# Fitting a nanobody to a DUF1292 protein

The surface this nanobody covered spanned several strands, an acidic loop and a short helix, with hydrophobic side chains set among the charges. It belonged to a DUF1292 domain-containing protein from Bacillota. Every verdict on binding here, like every structure, came from computation rather than measurement.

Target sequence: MDFKSVLPGVKIVKEDETGKEEELFISQNDKIIVETLNGRKIKGDFMQIEYARYTEEDDIVFVHKDENGENEGIPFDTIADICKL

Starting nanobody: EVQLVESGGGVVQPGRSLRLSCAASGFTLSDYSMHWVRQAPGKGLEWIGNINYGGRTNYNPSLKSLVTISRDDSTNTLYLQMNSLRAEDTAIYYCARRPRFYLLGRFGLDYWGKGTLVTVSS

The predicted pose of the binder on its target:
């Protein structure tokens, strides 16, 4: 078995207003758009999700932003949608 | 059956404060991220903020200095404190529940209250 690449990734299950589920697979460096509940749209490369499993902090989605090349952490509970480009 | 019932709306004068309540039944508030959203007449929905299951809050930056979200776990009630109210704060205010995220969780807000009307008028 030869490994060509190994990238961290995440599976996100989205549910629409009718209860229909959609599975979304995002690997590190995939181009995504994050739409926030306050109406921001952040386009960039997916980096990772940092999970707050043992604290009462937010789970954070990290994006390397196209607009300025900076990294931003977005609290998952403030995200309205994530789309893969 | 999940229910969310907002209360505390009404007519208030500009500059005053108001606290809205959201009584939850059919689930435990502290297991979910709970959100406040408002809709002014003729406008789209505007997200106000949330309180996560651990009590951490996030706010819309445009409203951060004017609002505070809290909850009382013993009464299963969510609160929105609004200060220095202005005419542009006239809206229907909704509380809403977000399914808890853990790798495969849902996005969006799955249950909404019917809203409570706040009118800021002199």
């Amino acid at each position: 078995m030869d490994f060509k690449s190994v990238l961290p990734g995440v599976k996100i299950v989205k549910e629409d207003e009718t209860g229909k589920e959609e599975e979304l697979f995002i690997s590190q460096n995939d181009k995504i758009i994050v739409e926030t509940l306050n109406g921001r749209k952040i386009k960039g490369d997916f980096m990772q999700i940092e999970y707050a499993r043992y604290t009462e902090e937010d789970d954070i989605v990290f994006v390397h932003k196209d607009e300025n090349g900076e990294n931003e952490g977005i609290p998952f509970d403030t995200i309205a949608d994530i789309c893969k480009l | 059956e999940v229910q969310l019932v907002e209360s505390g709306g009404g007519v208030v004068q500009p500059g005053r404060s108001l606290r809205l309540s959201c009584a939850a039944s059919g689930f435990t508030l502290s297991d979910y991220s709970m959100h406040w959203v408002r809709q002014a007449p003729g406008k789209g929905l505007e997200w106000i903020g949330n309180i996560n299951y651990g009590g951490r809050t996030n706010y819309n930056p445009s409203l951060k200095s004017l609002v505070t979200i809290s909850r009382d776990d013993s009464t299963n009630t969510l609160y929105l404190q609004m200060n220095s109210l202005r005419a542009e704060d006239t809206a229907i205010y909704y509380c809403a529940r977000r399914p808890r995220f853990y790798l495969l969780g849902r996005f969006g807000l799955d249950y909404w209250g019917k809203g409570t009307l706040v009118t800021v008028s002199s």

Each mutant was built on, and compared with, the working design, meaning the best sequence up to that point. All substitutions were in the binder.

## CDR3 and the target's strands and helix

R to K at position 106 left computed binding about the same. The arginine had formed a salt bridge with target E15, whereas lysine only lay against it, suggesting that the bridge added little.

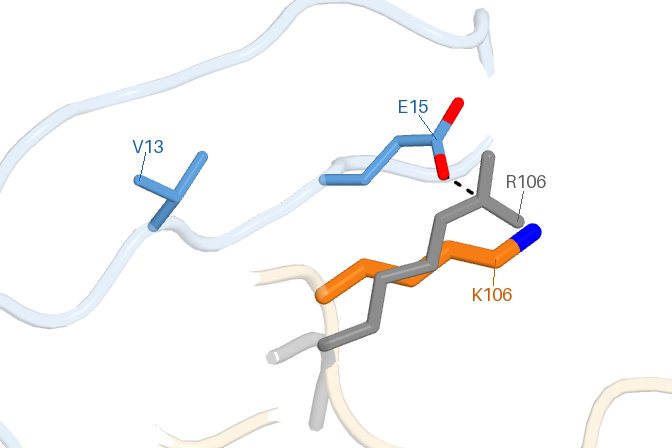
R to K at position 106 near target V13 and E15, with the old side chain gray, the new one orange and target residues blue. Only one of the repeated predictions is pictured each time, with dashes for its possible hydrogen bonds; the text follows the consensus of the predictions, so the two can differ.

F to G at position 101 also ranked level. The ring had rested on target I49, Y51 and F76, and glycine kept no steady contact, so that packing appeared dispensable.

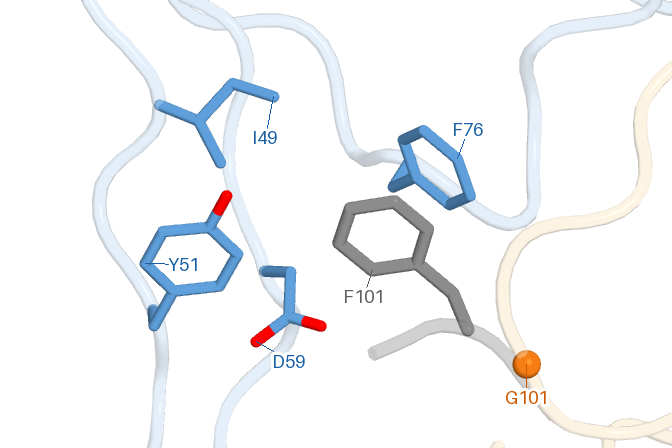
F to G at position 101, beside target I49, Y51 and F76.

R to N at position 98 ranked worse. Arginine had paired with target D77 and hydrogen-bonded to the backbone of F76, D77 and I79. The mutant could not be placed reliably, plausibly because asparagine lacks both the reach and the charge.

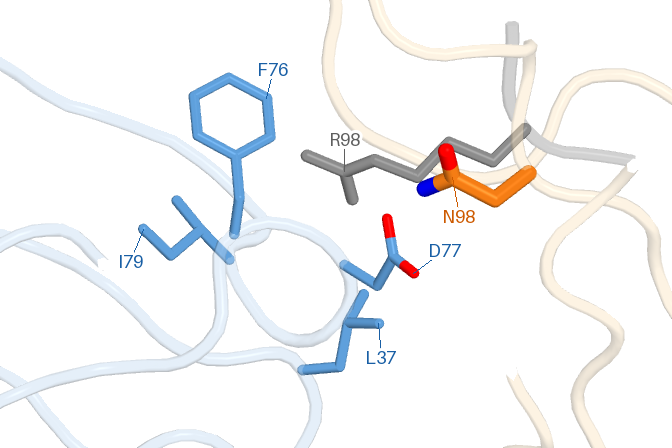
R to N at position 98, facing target F76, D77 and I79.

With F to V at position 101, the ranking held steady. Valine, though hydrophobic, lost the ring's contacts just as glycine had, again at no evident cost.

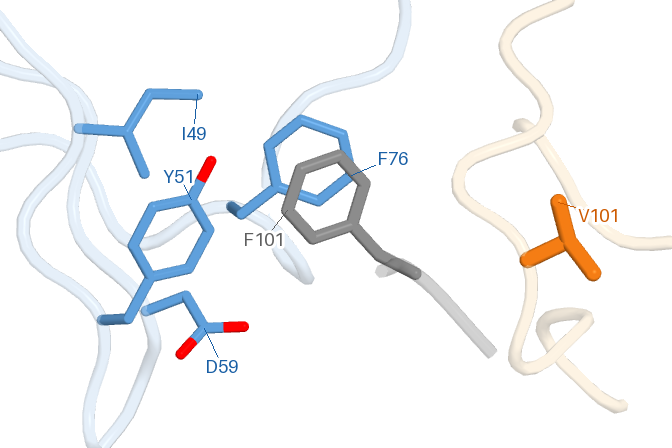
F to V at position 101, near target I49, Y51 and F76.

R to L at position 98 was computed to be unfavorable, and no dependable binding geometry emerged. Leucine's side chain offers neither hydrogen bonds nor charge, so bulk apparently could not replace arginine's polar network.

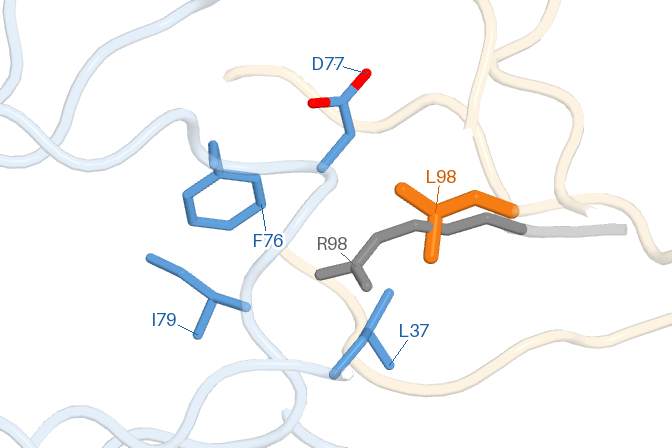
R to L at position 98, facing target F76, D77 and I79.

Combining F to G at position 101 with L to I at position 103 made little difference to the ranking. Glycine only grazed target F76, while position 103 traded a faint contact with target I12 for one with V13.

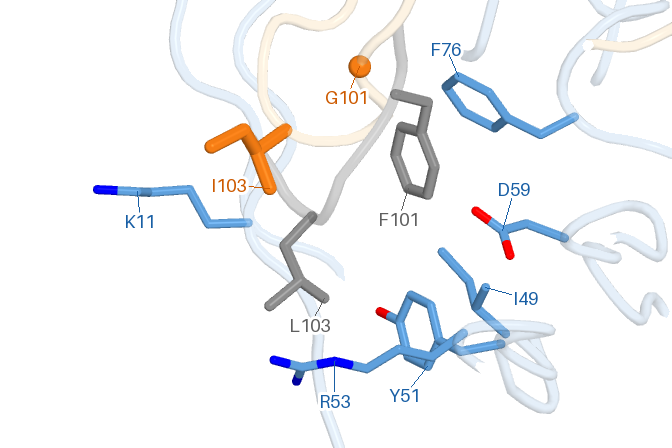
F to G at position 101 and L to I at position 103, near target K11, Y51 and F76.

## CDR2 and CDR3, from the acidic loop to the strands

R to Y at position 56, with Y to G at position 102, ranked about the same. Position 56 gave up salt bridges to target E57 and D58 and leaned on E56 and E57, while position 102 lost its hydrogen bond to target R53. New backbone hydrogen bonds from binder L103 to target V13 and E15 may have compensated.

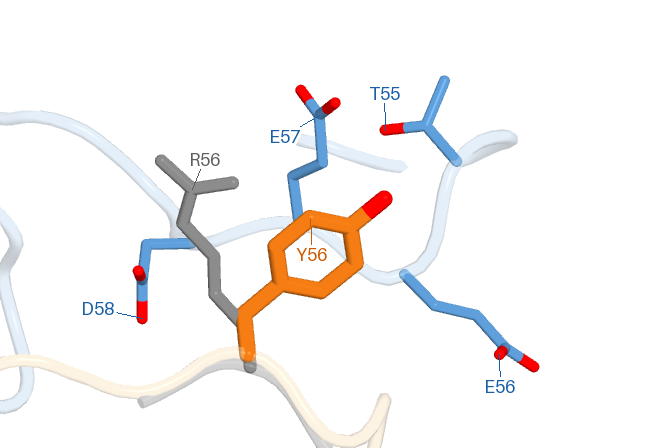
R to Y at position 56, beside target E56, E57 and D58.

L to I at position 103, with G to K at position 108, ranked better, and this mutant replaced the start as the working design. The contacts did not explain why: both positions only skimmed the target before and after, and binder R98 lost its salt bridge. Lysine near target E15 might have suited the acidic surface, but neither substitution was tested alone.

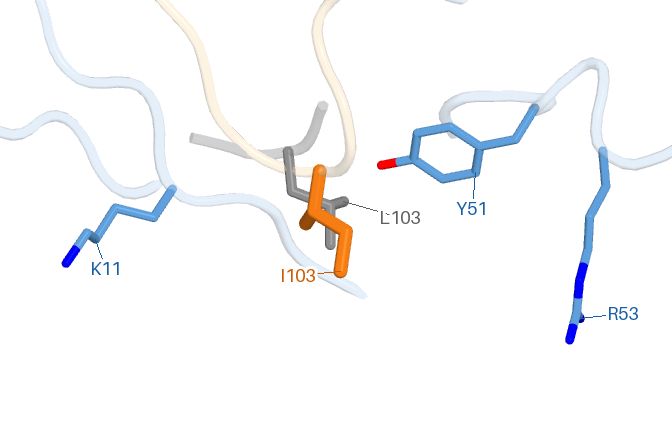
L to I at position 103, near target K11, Y51 and R53.

Y to R at position 53, with N to H at position 58, left computed binding essentially unchanged. Position 53 went from brushing target D59 to resting on E56. Histidine kept the packing against target P75 and T78 but lost asparagine's hydrogen bond to D58, perhaps an even trade.

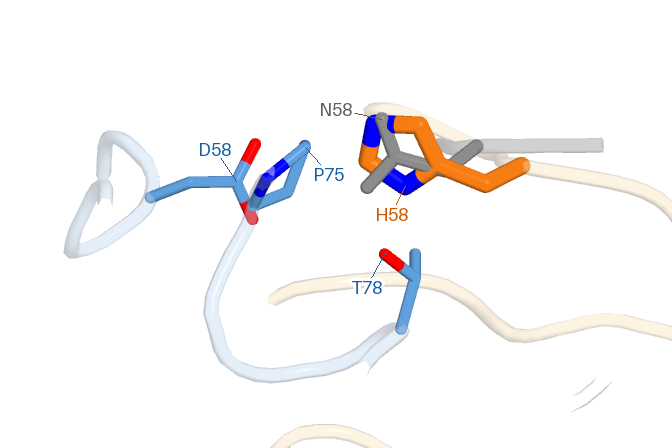
N to H at position 58, beside target D58, P75 and T78.

## The three CDRs around the short helix

S to K at position 33, F to M at position 101 and G to N at position 105 together sent computed binding down. The nanobody adopted a different pose, in which position 33 exchanged a hydrogen bond to target D77 for a salt bridge to E15.

Methionine settled among target I12, K14, F76, I79 and D81, whereas the working design's phenylalanine had no steady contact. Position 105 lost its light touch on target I12 and V13. The shifted pose may have cost more than the new contacts returned, though no single substitution could be blamed.

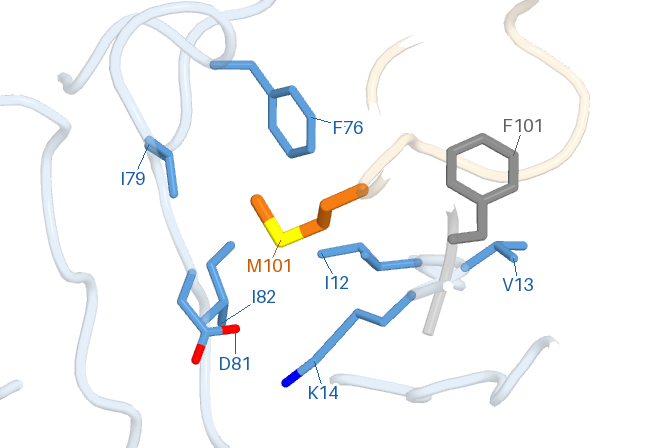
F to M at position 101 near target I12, F76 and I79, with the old binder laid onto the new pose.

Y to R at position 53, N to H at position 58 and F to G at position 101 were computed to be favorable together, and all three entered the working design. Their own contacts were modest: arginine grazed target T55, histidine lay on P75 and T78, and glycine brushed F76.

Elsewhere, binder R98 regained its salt bridge, and binder Y102 gained packing on target I12 and a backbone hydrogen bond with V13. The two CDR2 substitutions alone had been neutral, so glycine made the difference in this setting. Its flexibility perhaps let CDR3 settle along the strand, although it had brought no benefit in the starting design.

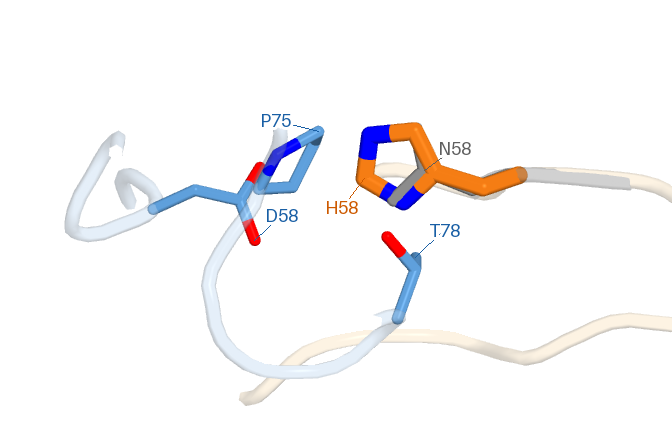
N to H at position 58, with target D58, P75 and T78.

N to K at position 52 ranked far worse. Asparagine had sat against target D58 and hydrogen-bonded to it, while the lysine mutant had no trustworthy placement. A positive charge looks attractive beside an acidic loop, but the longer side chain probably did not fit.

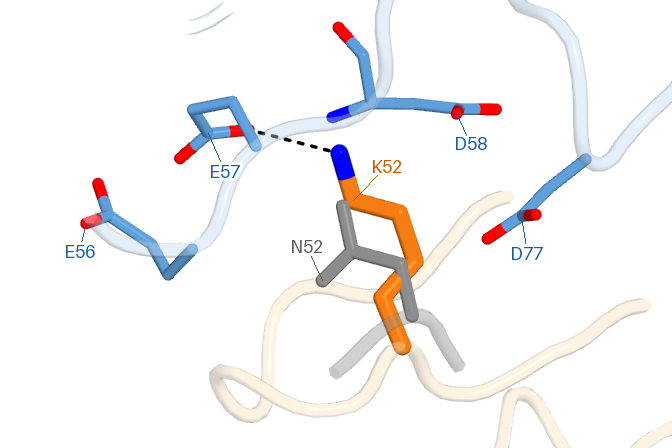
N to K at position 52, near target E56, E57 and D58.

Computed binding went down when R to L at position 98 was tried in this newer background. Leucine still touched target D77, but the salt bridge and the hydrogen bonds to the target backbone vanished. Binder Y102 also lost its hold on target I12 and V13. New polar contacts from binder S33 and R56 apparently could not cover the loss.

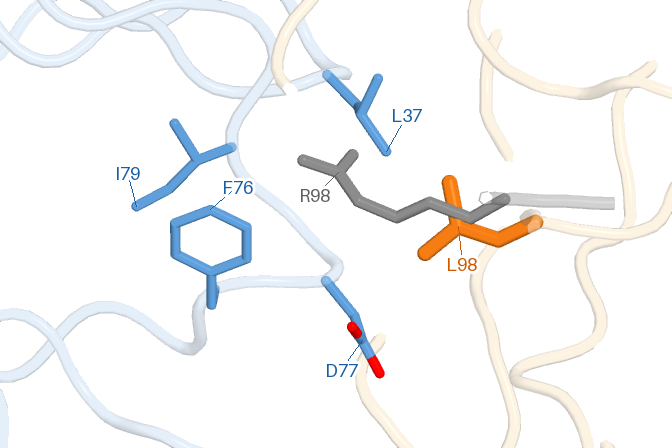
R to L at position 98, with target L37, F76, D77 and I79.

H to Y at position 35, with G to F at position 101, was computed to be strongly unfavorable. The old residues had only skimmed the target, histidine at L37 and D77 and glycine at F76, yet the mutant could not be positioned with confidence. Either larger ring might have crowded the interface, and their effects could not be separated.

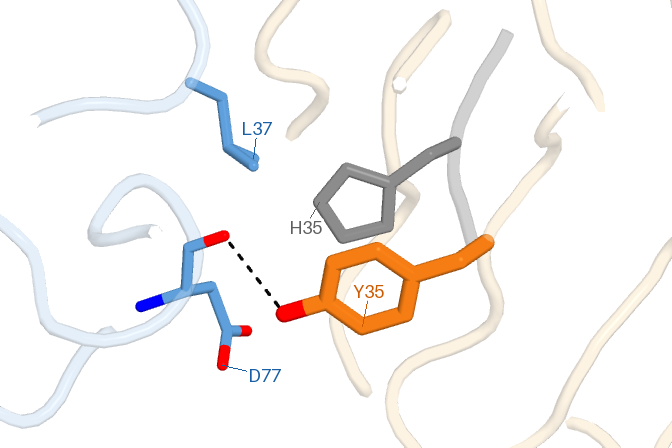
H to Y at position 35, near target L37 and D77.

S to R at position 33 drove computed binding sharply down. Serine had nestled against target D77, and arginine left the pose uncertain. Together with the earlier mutant carrying lysine here, this suggested little room for a long side chain, even one of complementary charge.

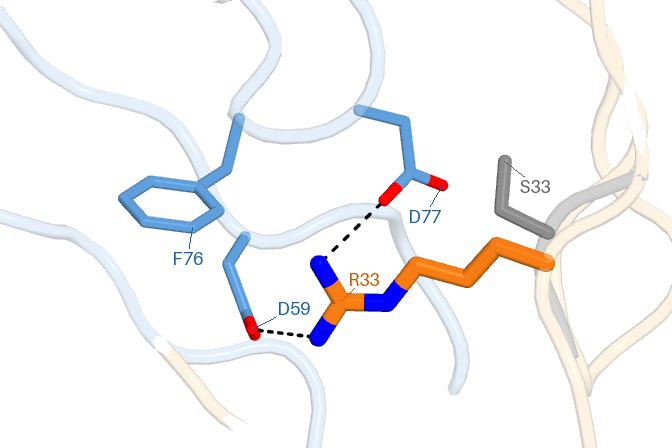
S to R at position 33, near target D59, F76 and D77.

## CDR3 along the target's strand

Y to S at position 102 ranked worse. Tyrosine had by now spread across target I12, I49, Y51 and F76, hydrogen-bonding to D59 and pairing backbones with V13. Serine merely brushed target F76, and binder L104 lost contacts too. The ring seemed to brace this arrangement of the loop. Its earlier replacement by glycine had been tolerated, but in a double mutant and when it sat elsewhere.

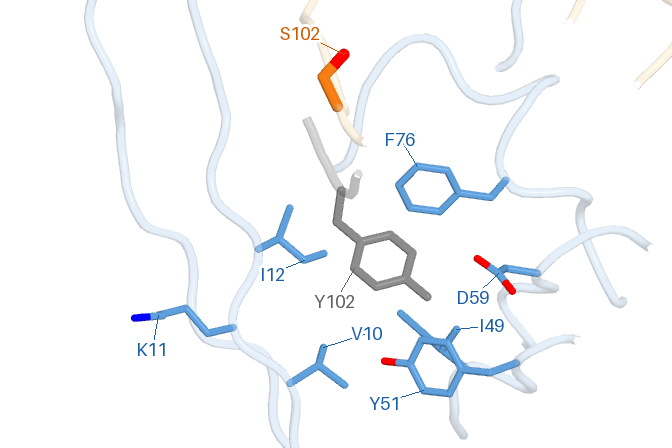
Y to S at position 102, among target I12, Y51, D59 and F76.

F to G at position 107 sent computed binding far up and was carried forward. The phenylalanine had no steady target contact in the working design, whereas glycine's backbone hydrogen-bonded to target E15. Binder R106 gained a backbone bond to that same residue, binder N52 reached the backbone of target E56, and binder R98 closed onto target F76. Removing an idle ring probably let the loop lie closer to the strand.

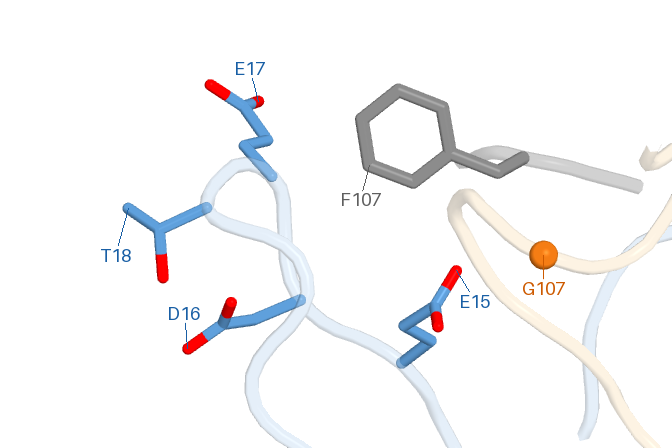
F to G at position 107, beside target E15, D16 and E17.

L to I at position 104 ranked about level and was not kept. Both side chains lay against target I12, F76, D81 and I82, and both residues paired backbones with target V13 and E15. Isoleucine traded target I79 for K14 and A80, so the site seemed to accept either shape.

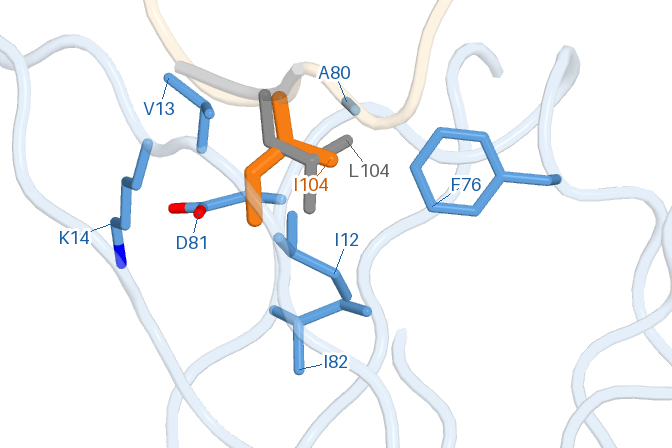
L to I at position 104, among target I12, F76 and I82.

N to R at position 52, with R to Y at position 106, ranked far worse and yielded no convincing complex. Binder N52 had hydrogen-bonded to target E56 and D58, while binder R106 had run along target E15, D16 and E17. The earlier lysine result made position 52 a suspect, but the tyrosine could also have contributed.

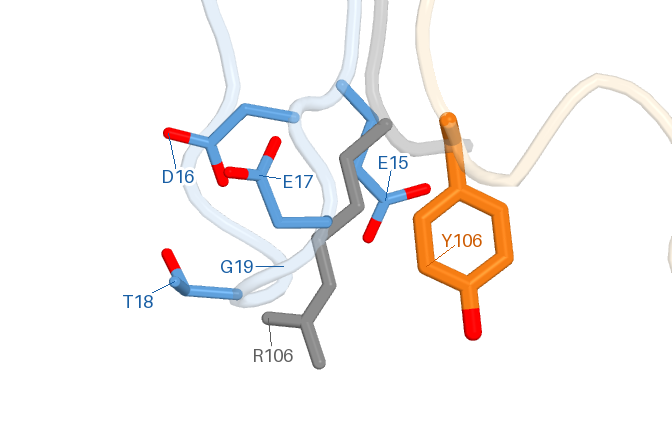
R to Y at position 106, beside target E15, D16 and E17.

## The whole interface

The best design was the one produced by F to G at position 107. It also carried R53, H58, G101, I103 and K108, ranked far better than the start, and had a confidently predicted interface.

Final nanobody: EVQLVESGGGVVQPGRSLRLSCAASGFTLSDYSMHWVRQAPGKGLEWIGNINRGGRTHYNPSLKSLVTISRDDSTNTLYLQMNSLRAEDTAIYYCARRPRGYILGRGKLDYWGKGTLVTVSS

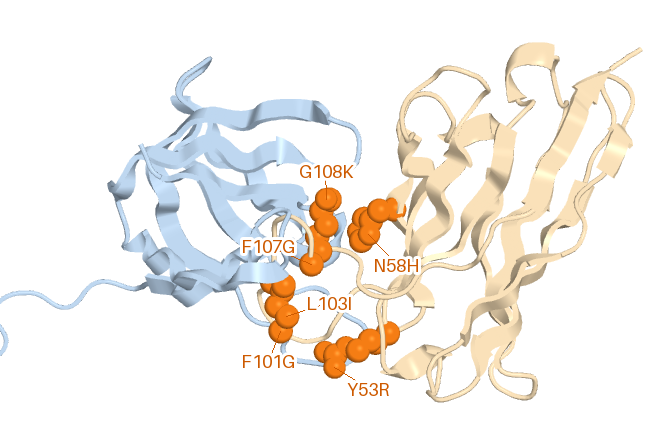
The final complex, with the target pale blue, the binder pale orange and side chains that differ from the start as orange spheres.

At the target's short helix, the predictions favored arginine at binder position 98, able to pair with target D77 and bond to the surrounding backbone. Nearby, they favored compact polar residues: serine at 33 and asparagine at 52. Binder W47, never varied, and H58 covered the patch around target T78.

Along the strand, the favored CDR3 placed tyrosine at 102 and leucine or isoleucine at 104 against target I12 and F76, with its backbone paired to target V13 and E15. Glycines at 101 and 107 appeared to make that fit possible.

The predictions argued against replacing binder R98, shrinking Y102 once it was seated, or putting long, positively charged side chains at 33 and 52. Even on this acidic surface, they appeared to favor close fit and backbone hydrogen bonds over simply adding opposite charge.